# Designing a minibinder for a CapF C-terminal domain

How can a small helical protein cover a patch of hydrophobic side chains while also accommodating the charges and backbone groups around it? That is the problem posed by this site, built largely from strands, on the capsular polysaccharide assembling protein CapF C-terminal domain-containing protein of Candidatus Roizmanbacteria.

Target sequence: MKSVKLRQFTDHRGSLAENTLEKIMLESRHFFVSKSKPGTVRGNHYHKHKSEWFLVIKGECKLCLEDVVTKTGEERAITEKDNVLVHIGPNVAHVFVNTGSSELILLAFVNEVLDHQNPDTYEYKINL

Starting 64-residue binder: GIENLSLRQKALLAAYEIALVMGETDDEEEISKRFEEILKRIFPGDEKAQKKFKKEFKENFGLN

In silico complex, binder last:
């Protein structure tokens, strides 16, 4: 699983992300925020061209990945305390399961603008 | 610095900081106050950009 541990810096102007997060923001064109209740399953899709970077803002989840070409799967438990930015590239199907007792909040950056006519999103169910 | 960021990059930074606030508290009044403070700092003197960001944030909230 491709991920980078973030270091947090705080100054009088607020928190500014480390160089890695800044680079991702420079390459990103879109963002979204996902909230889900305990037990909710989100995702079950992949992209052919776009990349996404996810950060757990609040709560805890299980992230399940499957490469749709090789069928290689992996999973990882991630919490807000891990402070890791997870990269999900092309042809990697993904599922986030809220495994906590509170609301799960995810922030995502995407390197392509949202195009409703050509969303680059393909359904792919990962067996949990 | 923030001044060297494009408007798109400023929006992504604002989204990050606002998401962090939402992770810290469920108090809607506190979130609204800190939302405004973040926008005034990231888009100083640019009320048009602030208004546009508020619309974008609401549209992108809860998607996925």

At the outset, the binder's first helix lies across target residues including M25, F31, I57 and L107, while its third helix and tail follow the target strand from F31 to K35. Every complex described here is a computed model, and every binding outcome is a prediction drawn from such models, not a measurement. Each design makes replacements in the binder and is compared with the parent sequence, the best found up to that point.

## The first helix and the tail

What happens when two binder glycines gain side chains, through G23A and G62N? G23 only grazes target I57 and K58, and G62 shares a backbone hydrogen bond with target V33. Predicted binding is greatly improved, and both replacements enter the parent sequence. A23 now rests against target I57 and K58, while N62 keeps the backbone pairing, extends it to target K35 and contacts target S34. A better-filled gap and a less flexible tail may both help, though their shares cannot be separated.

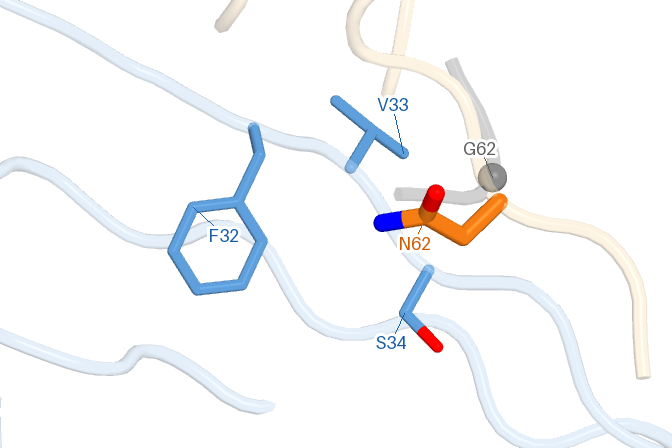
G62N beside target F32, V33 and S34, with the old residue in gray, the new side chain in orange and target residues in blue. Throughout, dashed lines are the polar contacts of just the one model drawn; the description keeps to bonds found in a majority of the models.

Binder R8 lies against target R29, and binder L20 against target I57. How do R8Q and L20F fare? The calculation strongly disfavors them, and the parent sequence stands. No reliable binding arrangement emerges, so there are no contacts to show whether the shorter glutamine or the bulkier ring is responsible.

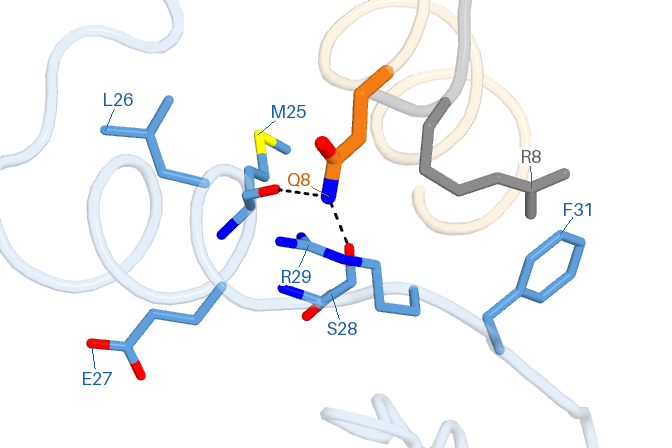
R8Q with target M25 through R29 and F31.

What about L12M with F61H? Binder L12 sits among target M25, S28, F31 and F109, and binder F61 covers target V33 and K35. This design is predicted to bind much more weakly. M12 loses target F31, and although H61 hydrogen-bonds to the backbone of target V33, binder N60 loses its own backbone bond there. The new bond may be a poor trade for regular strand pairing.

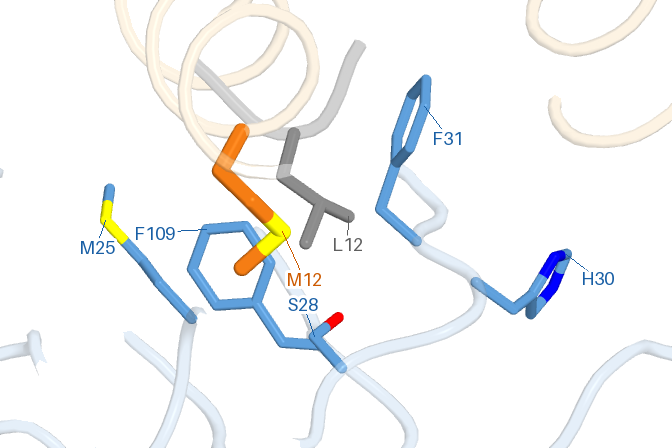
L12M among target M25, S28, H30, F31 and F109.

Suppose binder L13, which touches target M25, becomes polar through L13Q, while F61A removes the ring beside target V33 and K35. What follows? Predicted binding is sharply reduced. Q13 finds a hydrogen bond to the backbone of target L16, but A61 hardly reaches target V33, and binder N60 again loses its backbone pairing. The losses along the strand plausibly outweigh the added bond.

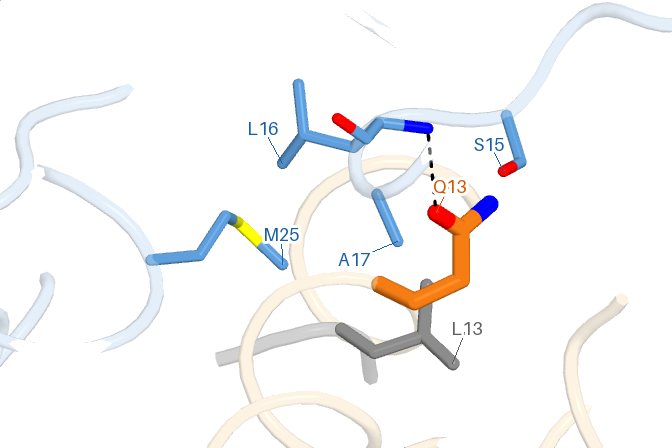
L13Q near target S15, L16, A17 and M25.

## The charged rim

Binder D26 sits near the like charge of target E103, while binder E24 has no lasting contact. What comes of neutralizing both with E24N and D26Y? The pair is predicted to impair binding severely, and the binder cannot be placed with confidence. Removing a repulsion is evidently not enough here, though the cause is unclear.

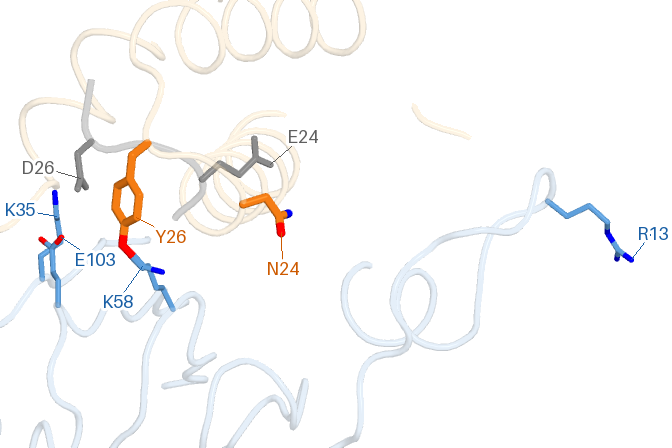
E24N and D26Y with target R13, K35, K58 and E103.

## The hydrophobic center

Target F31 is contacted by binder F53 and brushed by binder A11. How does it respond to larger neighbors, A11V and F53W? Predicted binding falls steeply, with no dependable model of the complex. Crowding is one possibility, and valine's lower preference for helices is another.

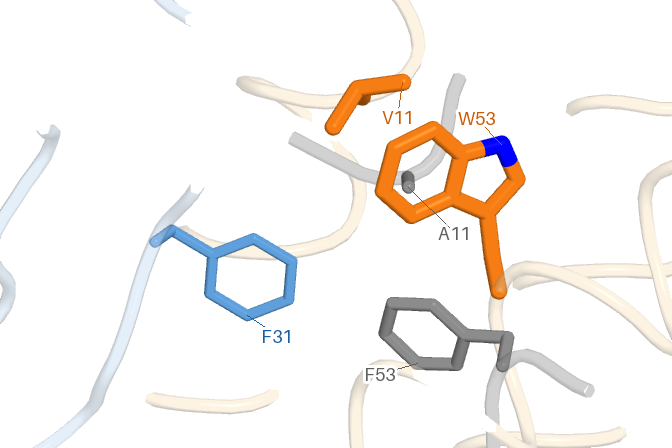
A11V and F53W with target F31.

What do L13M and Y16L do, given that binder L13 meets target M25 and binder Y16 spreads over target L21, L55, I57 and L107? They are heavily disfavored by the calculation, and the binder's position becomes uncertain. Leucine may be too small to span the surface that the tyrosine ring covers, although the methionine could also contribute.

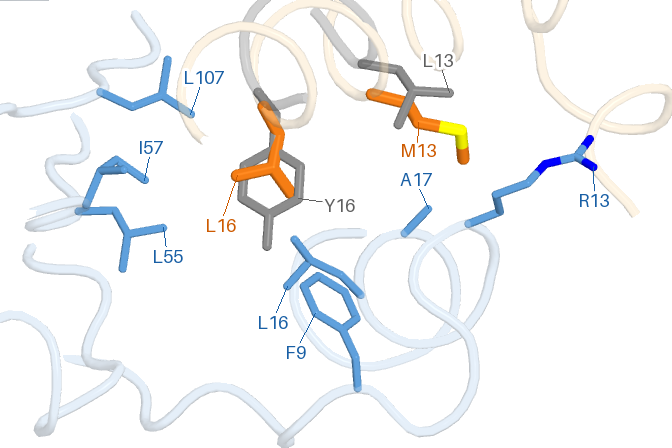
L13M and Y16L with target residues including L16, L55, I57 and L107.

Binder L12 occupies the site formed by target M25, S28, F31 and F109, and binder A23 adjoins target I57 and K58. What if both grow, through L12F and A23R? Much weaker binding is predicted. Yet F12 adds contacts with target R29 and H30, and R23 hydrogen-bonds to the backbone of target V56 and I57. Elsewhere, binder L20 leaves target I57 and binder N60 loses its bond to target H30, so the added bulk may disturb the fit. The contacts alone do not explain so large a decline.

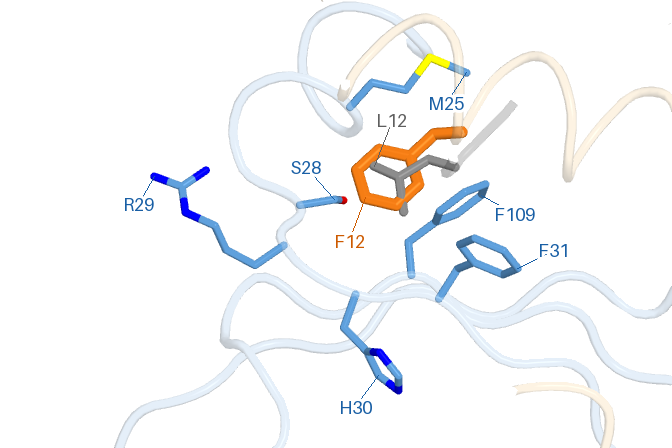
L12F among target M25, S28, R29, H30, F31 and F109.

## The strand edge and the helix flanks

Binder N60 hydrogen-bonds to target H30, touches target F32 and pairs with the backbone of target V33. Binder N62 pairs with target V33 and K35 and touches target S34. How do the longer side chains of N60R and N62M fare? Predicted binding is greatly reduced, leaving no trustworthy arrangement to inspect. Both new residues can make backbone bonds in principle, so the compact asparagines may matter for local shape.

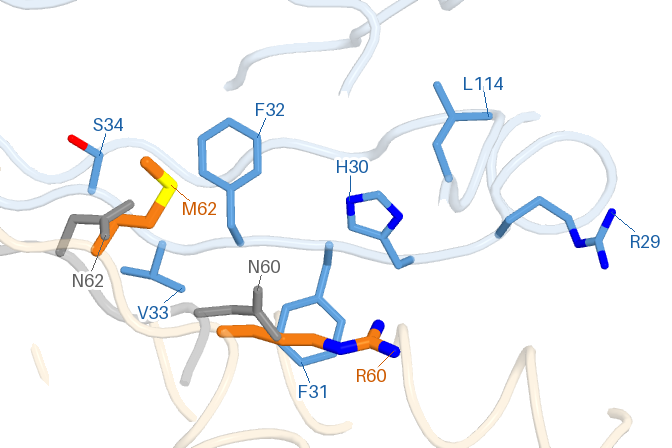
N60R and N62M with target R29 through S34 and L114.

What is the effect of L13R with R41W, when binder L13 contacts target M25 and binder R41, on the second helix, has no consistent partner? The design is predicted to bind far more weakly, and its placement is unresolved. A charge beside a hydrophobic patch could be costly, but the tryptophan's part is unknown.

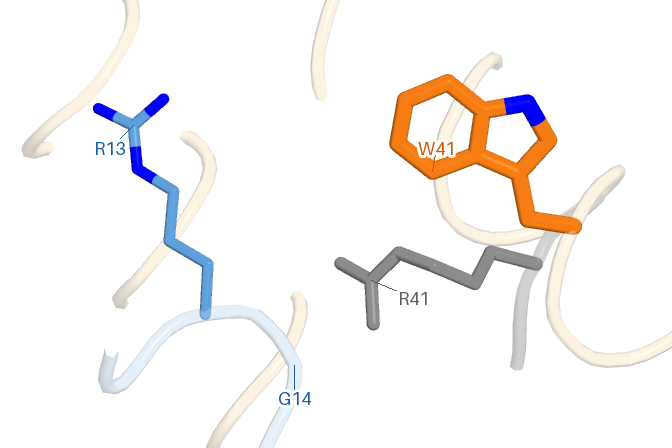
R41W near target R13 and G14, with the variant superimposed on the parent's pose.

What if R8Q, which alters the contact with target R29, is paired with R34K, at a binder position with no stable target contact? The calculation strongly disfavors the design and gives no reliable complex. Since R34K is conservative and both designs containing R8Q do poorly, suspicion falls on the loss of binder R8, although it is never replaced alone.

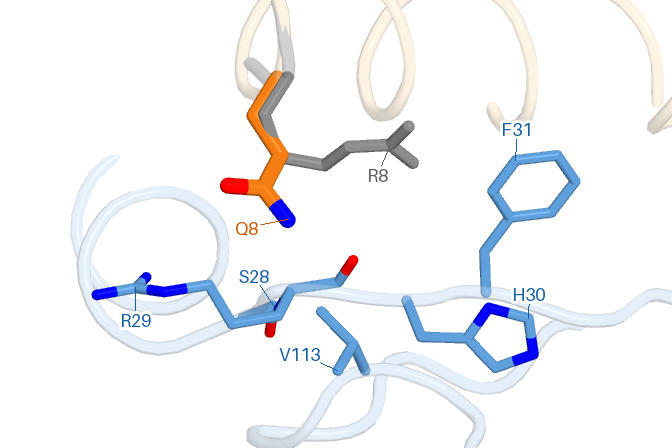
R8Q near target S28, R29, H30, F31 and V113, with the variant superimposed on the parent's pose.

Binder F57 rests on target F31 and V33, and binder F61 on target V33 and K35. Where do F57Y and F61I lead? Predicted binding is reduced, though less drastically. Y57 keeps both partners, but I61 retains only target K35. Despite gains elsewhere, binder L20 also loses target I57 and binder A23 loses target K58. Isoleucine, which branches next to the backbone, may be poorly shaped to cover target V33.

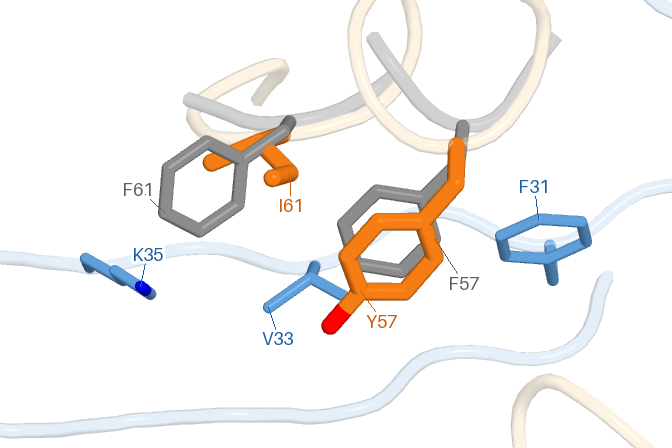
F57Y and F61I beside target F31, V33 and K35.

What happens if the first helix gains one aromatic side chain and gives up another, through Q9W and Y16V? Binder Q9 skims target M25 and L26, whereas binder Y16 covers target L21, L55, I57 and L107. The exchange is predicted to impair binding greatly, and no convincing pose results. Together with the Y16L design, this suggests that position 16 benefits from a broad ring.

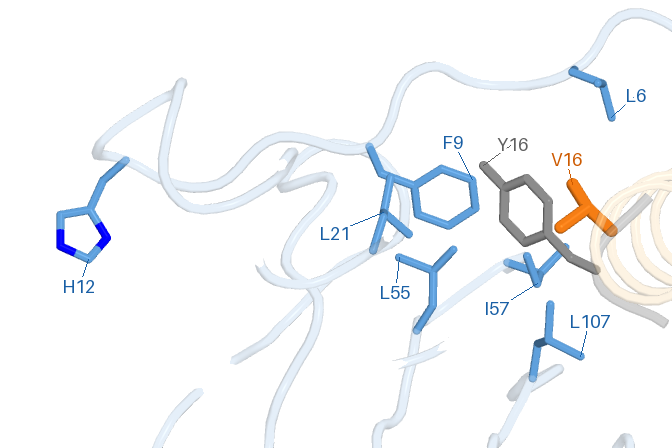
Y16V with target residues including L21, L55, I57 and L107.

How do E56D and L63F compare with the parent sequence, in which binder E56 lies on target F31 and binder L63 on target K35? Predicted binding is much weaker, and the new contacts cannot be assigned. Aspartate keeps the charge but has less reach and is less suited to a helix, which may be part of the cause.

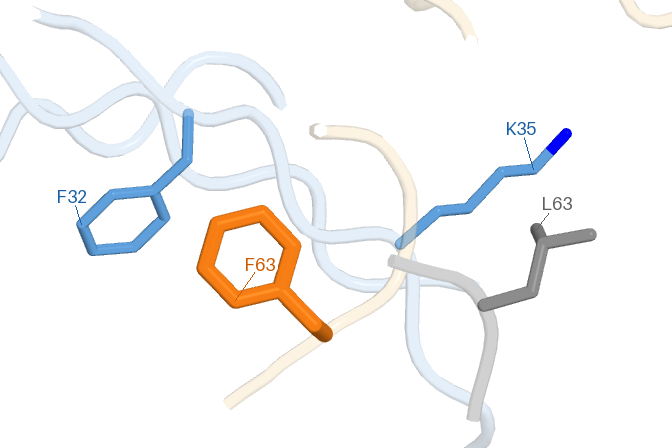
L63F near target F32 and K35, with the variant superimposed on the parent's pose.

## Around target M25, I57 and K35

Binder L12 is surrounded by target M25, S28, F31 and F109, and binder F61 spans target V33 and K35. What do L12N and F61L bring? This design is predicted to bind more tightly, and it becomes the parent sequence.

N12 hydrogen-bonds to the backbone of target M25, L26 and S28 and to the S28 side chain, while still touching target F109. L61 keeps both target V33 and K35, which histidine, alanine and isoleucine do not. A small amide probably satisfies polar groups that leucine, methionine and phenylalanine can only cover, but the gain belongs to the pair of replacements.

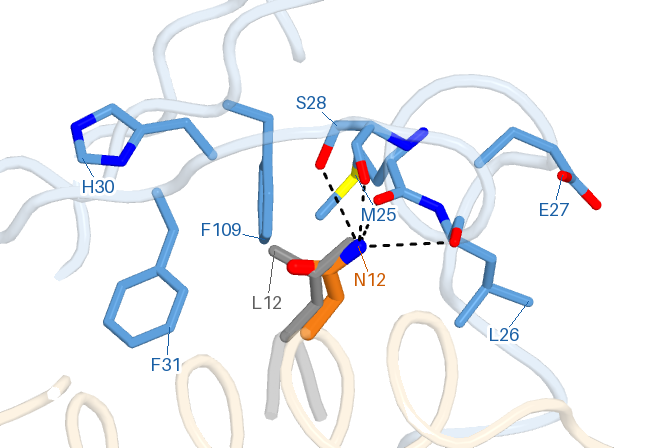
L12N among target M25, L26, E27, S28, H30, F31 and F109.

In this parent sequence, binder A19 contacts target I57 and binder F53 contacts target F31. What follows from A19Y and F53W? Predicted binding drops sharply, with no well-defined complex. Either ring could crowd the interface, and F53W now appears in two strongly disfavored designs.

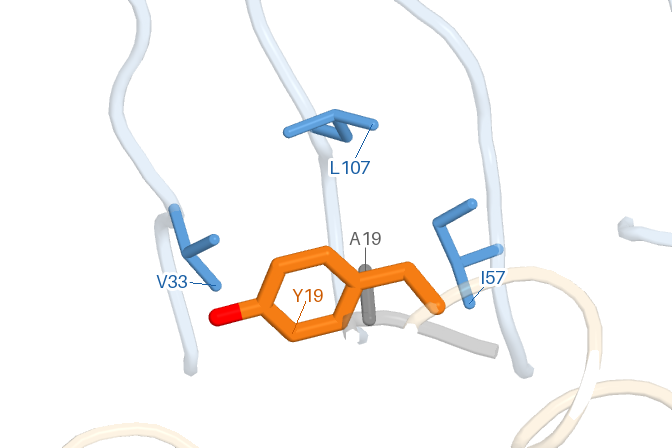
A19Y with target V33, I57 and L107.

At the binder's tip, L63 leans on target K35, and N64 lightly brushes target K35, S36, T40 and R42. What do L63G and N64Q do? Predicted binding is essentially unchanged, so the parent sequence is kept. Neither new residue holds a contact, while binder N62 still hydrogen-bonds to the backbone of target K35, though no longer through its own backbone. The tip seems to contribute little.

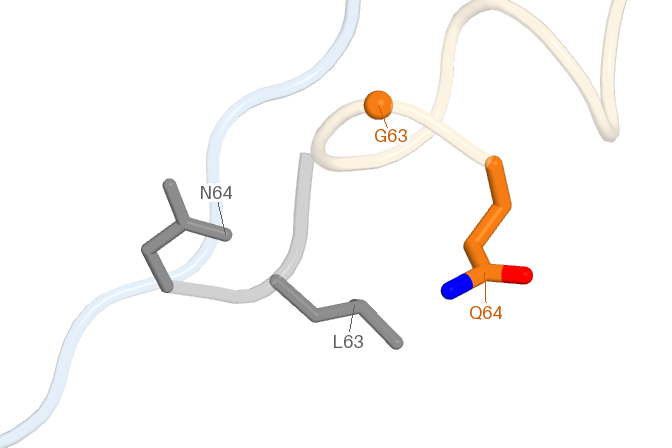
L63G and N64Q, with the parent binder superimposed on the new pose.

Binder L13 now touches target A17 and L21, and binder A19 touches target I57. How does enlarging both, with L13Y and A19L, turn out? It is strongly disfavored by the calculation. Y13 contacts target M25 instead, and L19 reaches target V33, I57 and L107, but binder L20 loses target I57 and binder F57 loses target V33. The leucine may gain its contacts by displacing its neighbors.

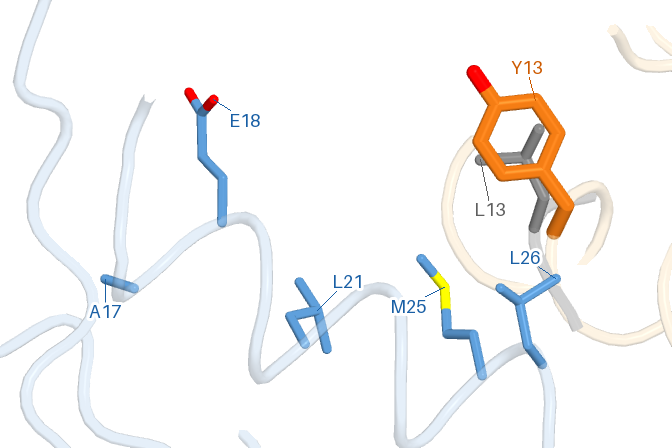
L13Y near target A17, E18, L21, M25 and L26.

What about I18V with N64Q, where binder I18 has no persistent target contact and binder N64 only skirts target K35, S36, T40 and R42? The calculation shows no real preference, and the parent sequence stays. V18 remains out of steady contact and Q64 just grazes target R42, consistent with modest changes at peripheral positions.

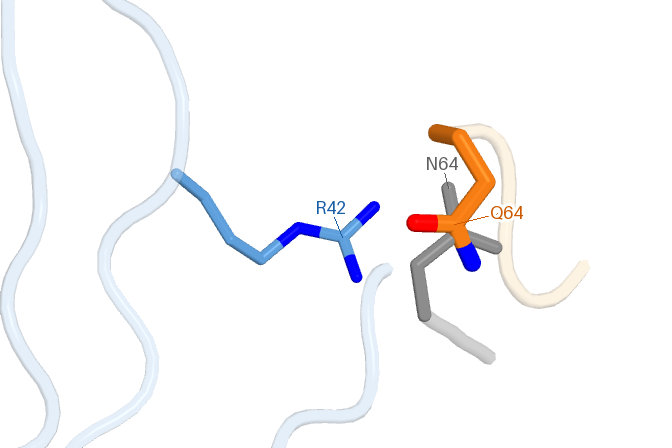
N64Q near target R42, with the parent binder superimposed on the new pose.

## The whole interface

The best design carries L12N, G23A, F61L and G62N. It is predicted to bind much more tightly than the starting binder, and its interface is modeled with confidence.

Final sequence: GIENLSLRQKANLAAYEIALVMAETDDEEEISKRFEEILKRIFPGDEKAQKKFKKEFKENLNLN

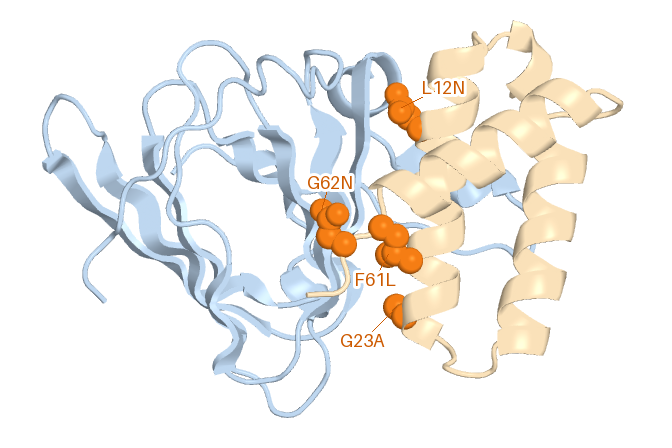
The final complex, with the target in pale blue, the binder in pale orange and side chains that differ from the start as orange spheres.

What, then, does this target want? Because replacements come in pairs, preferences at single positions are inferences. On the binder's first helix, the predictions favor a small amide at 12 to bond with the backbone around target M25 to S28, a broad ring at 16 over target L55, I57 and L107, and alanines at 19 and 23 against target I57. They also favor keeping binder R8 and L13.

Along the strand, they favor binder F53, E56 and F57 around target F31, asparagines at 60 and 62 pairing with the backbone of target V33 and K35, and a leucine at 61 that covers both of those residues. Binder positions 18, 63 and 64 appear to tolerate some change.

The predictions argue against extra bulk at binder positions 12, 19 and 53, anything as large as arginine at 23, smaller side chains at 16, removing the acids at 24 and 26 together, and disturbing the strand pairing. They favor polar groups that find hydrogen-bond partners while the surrounding hydrophobic fit is preserved.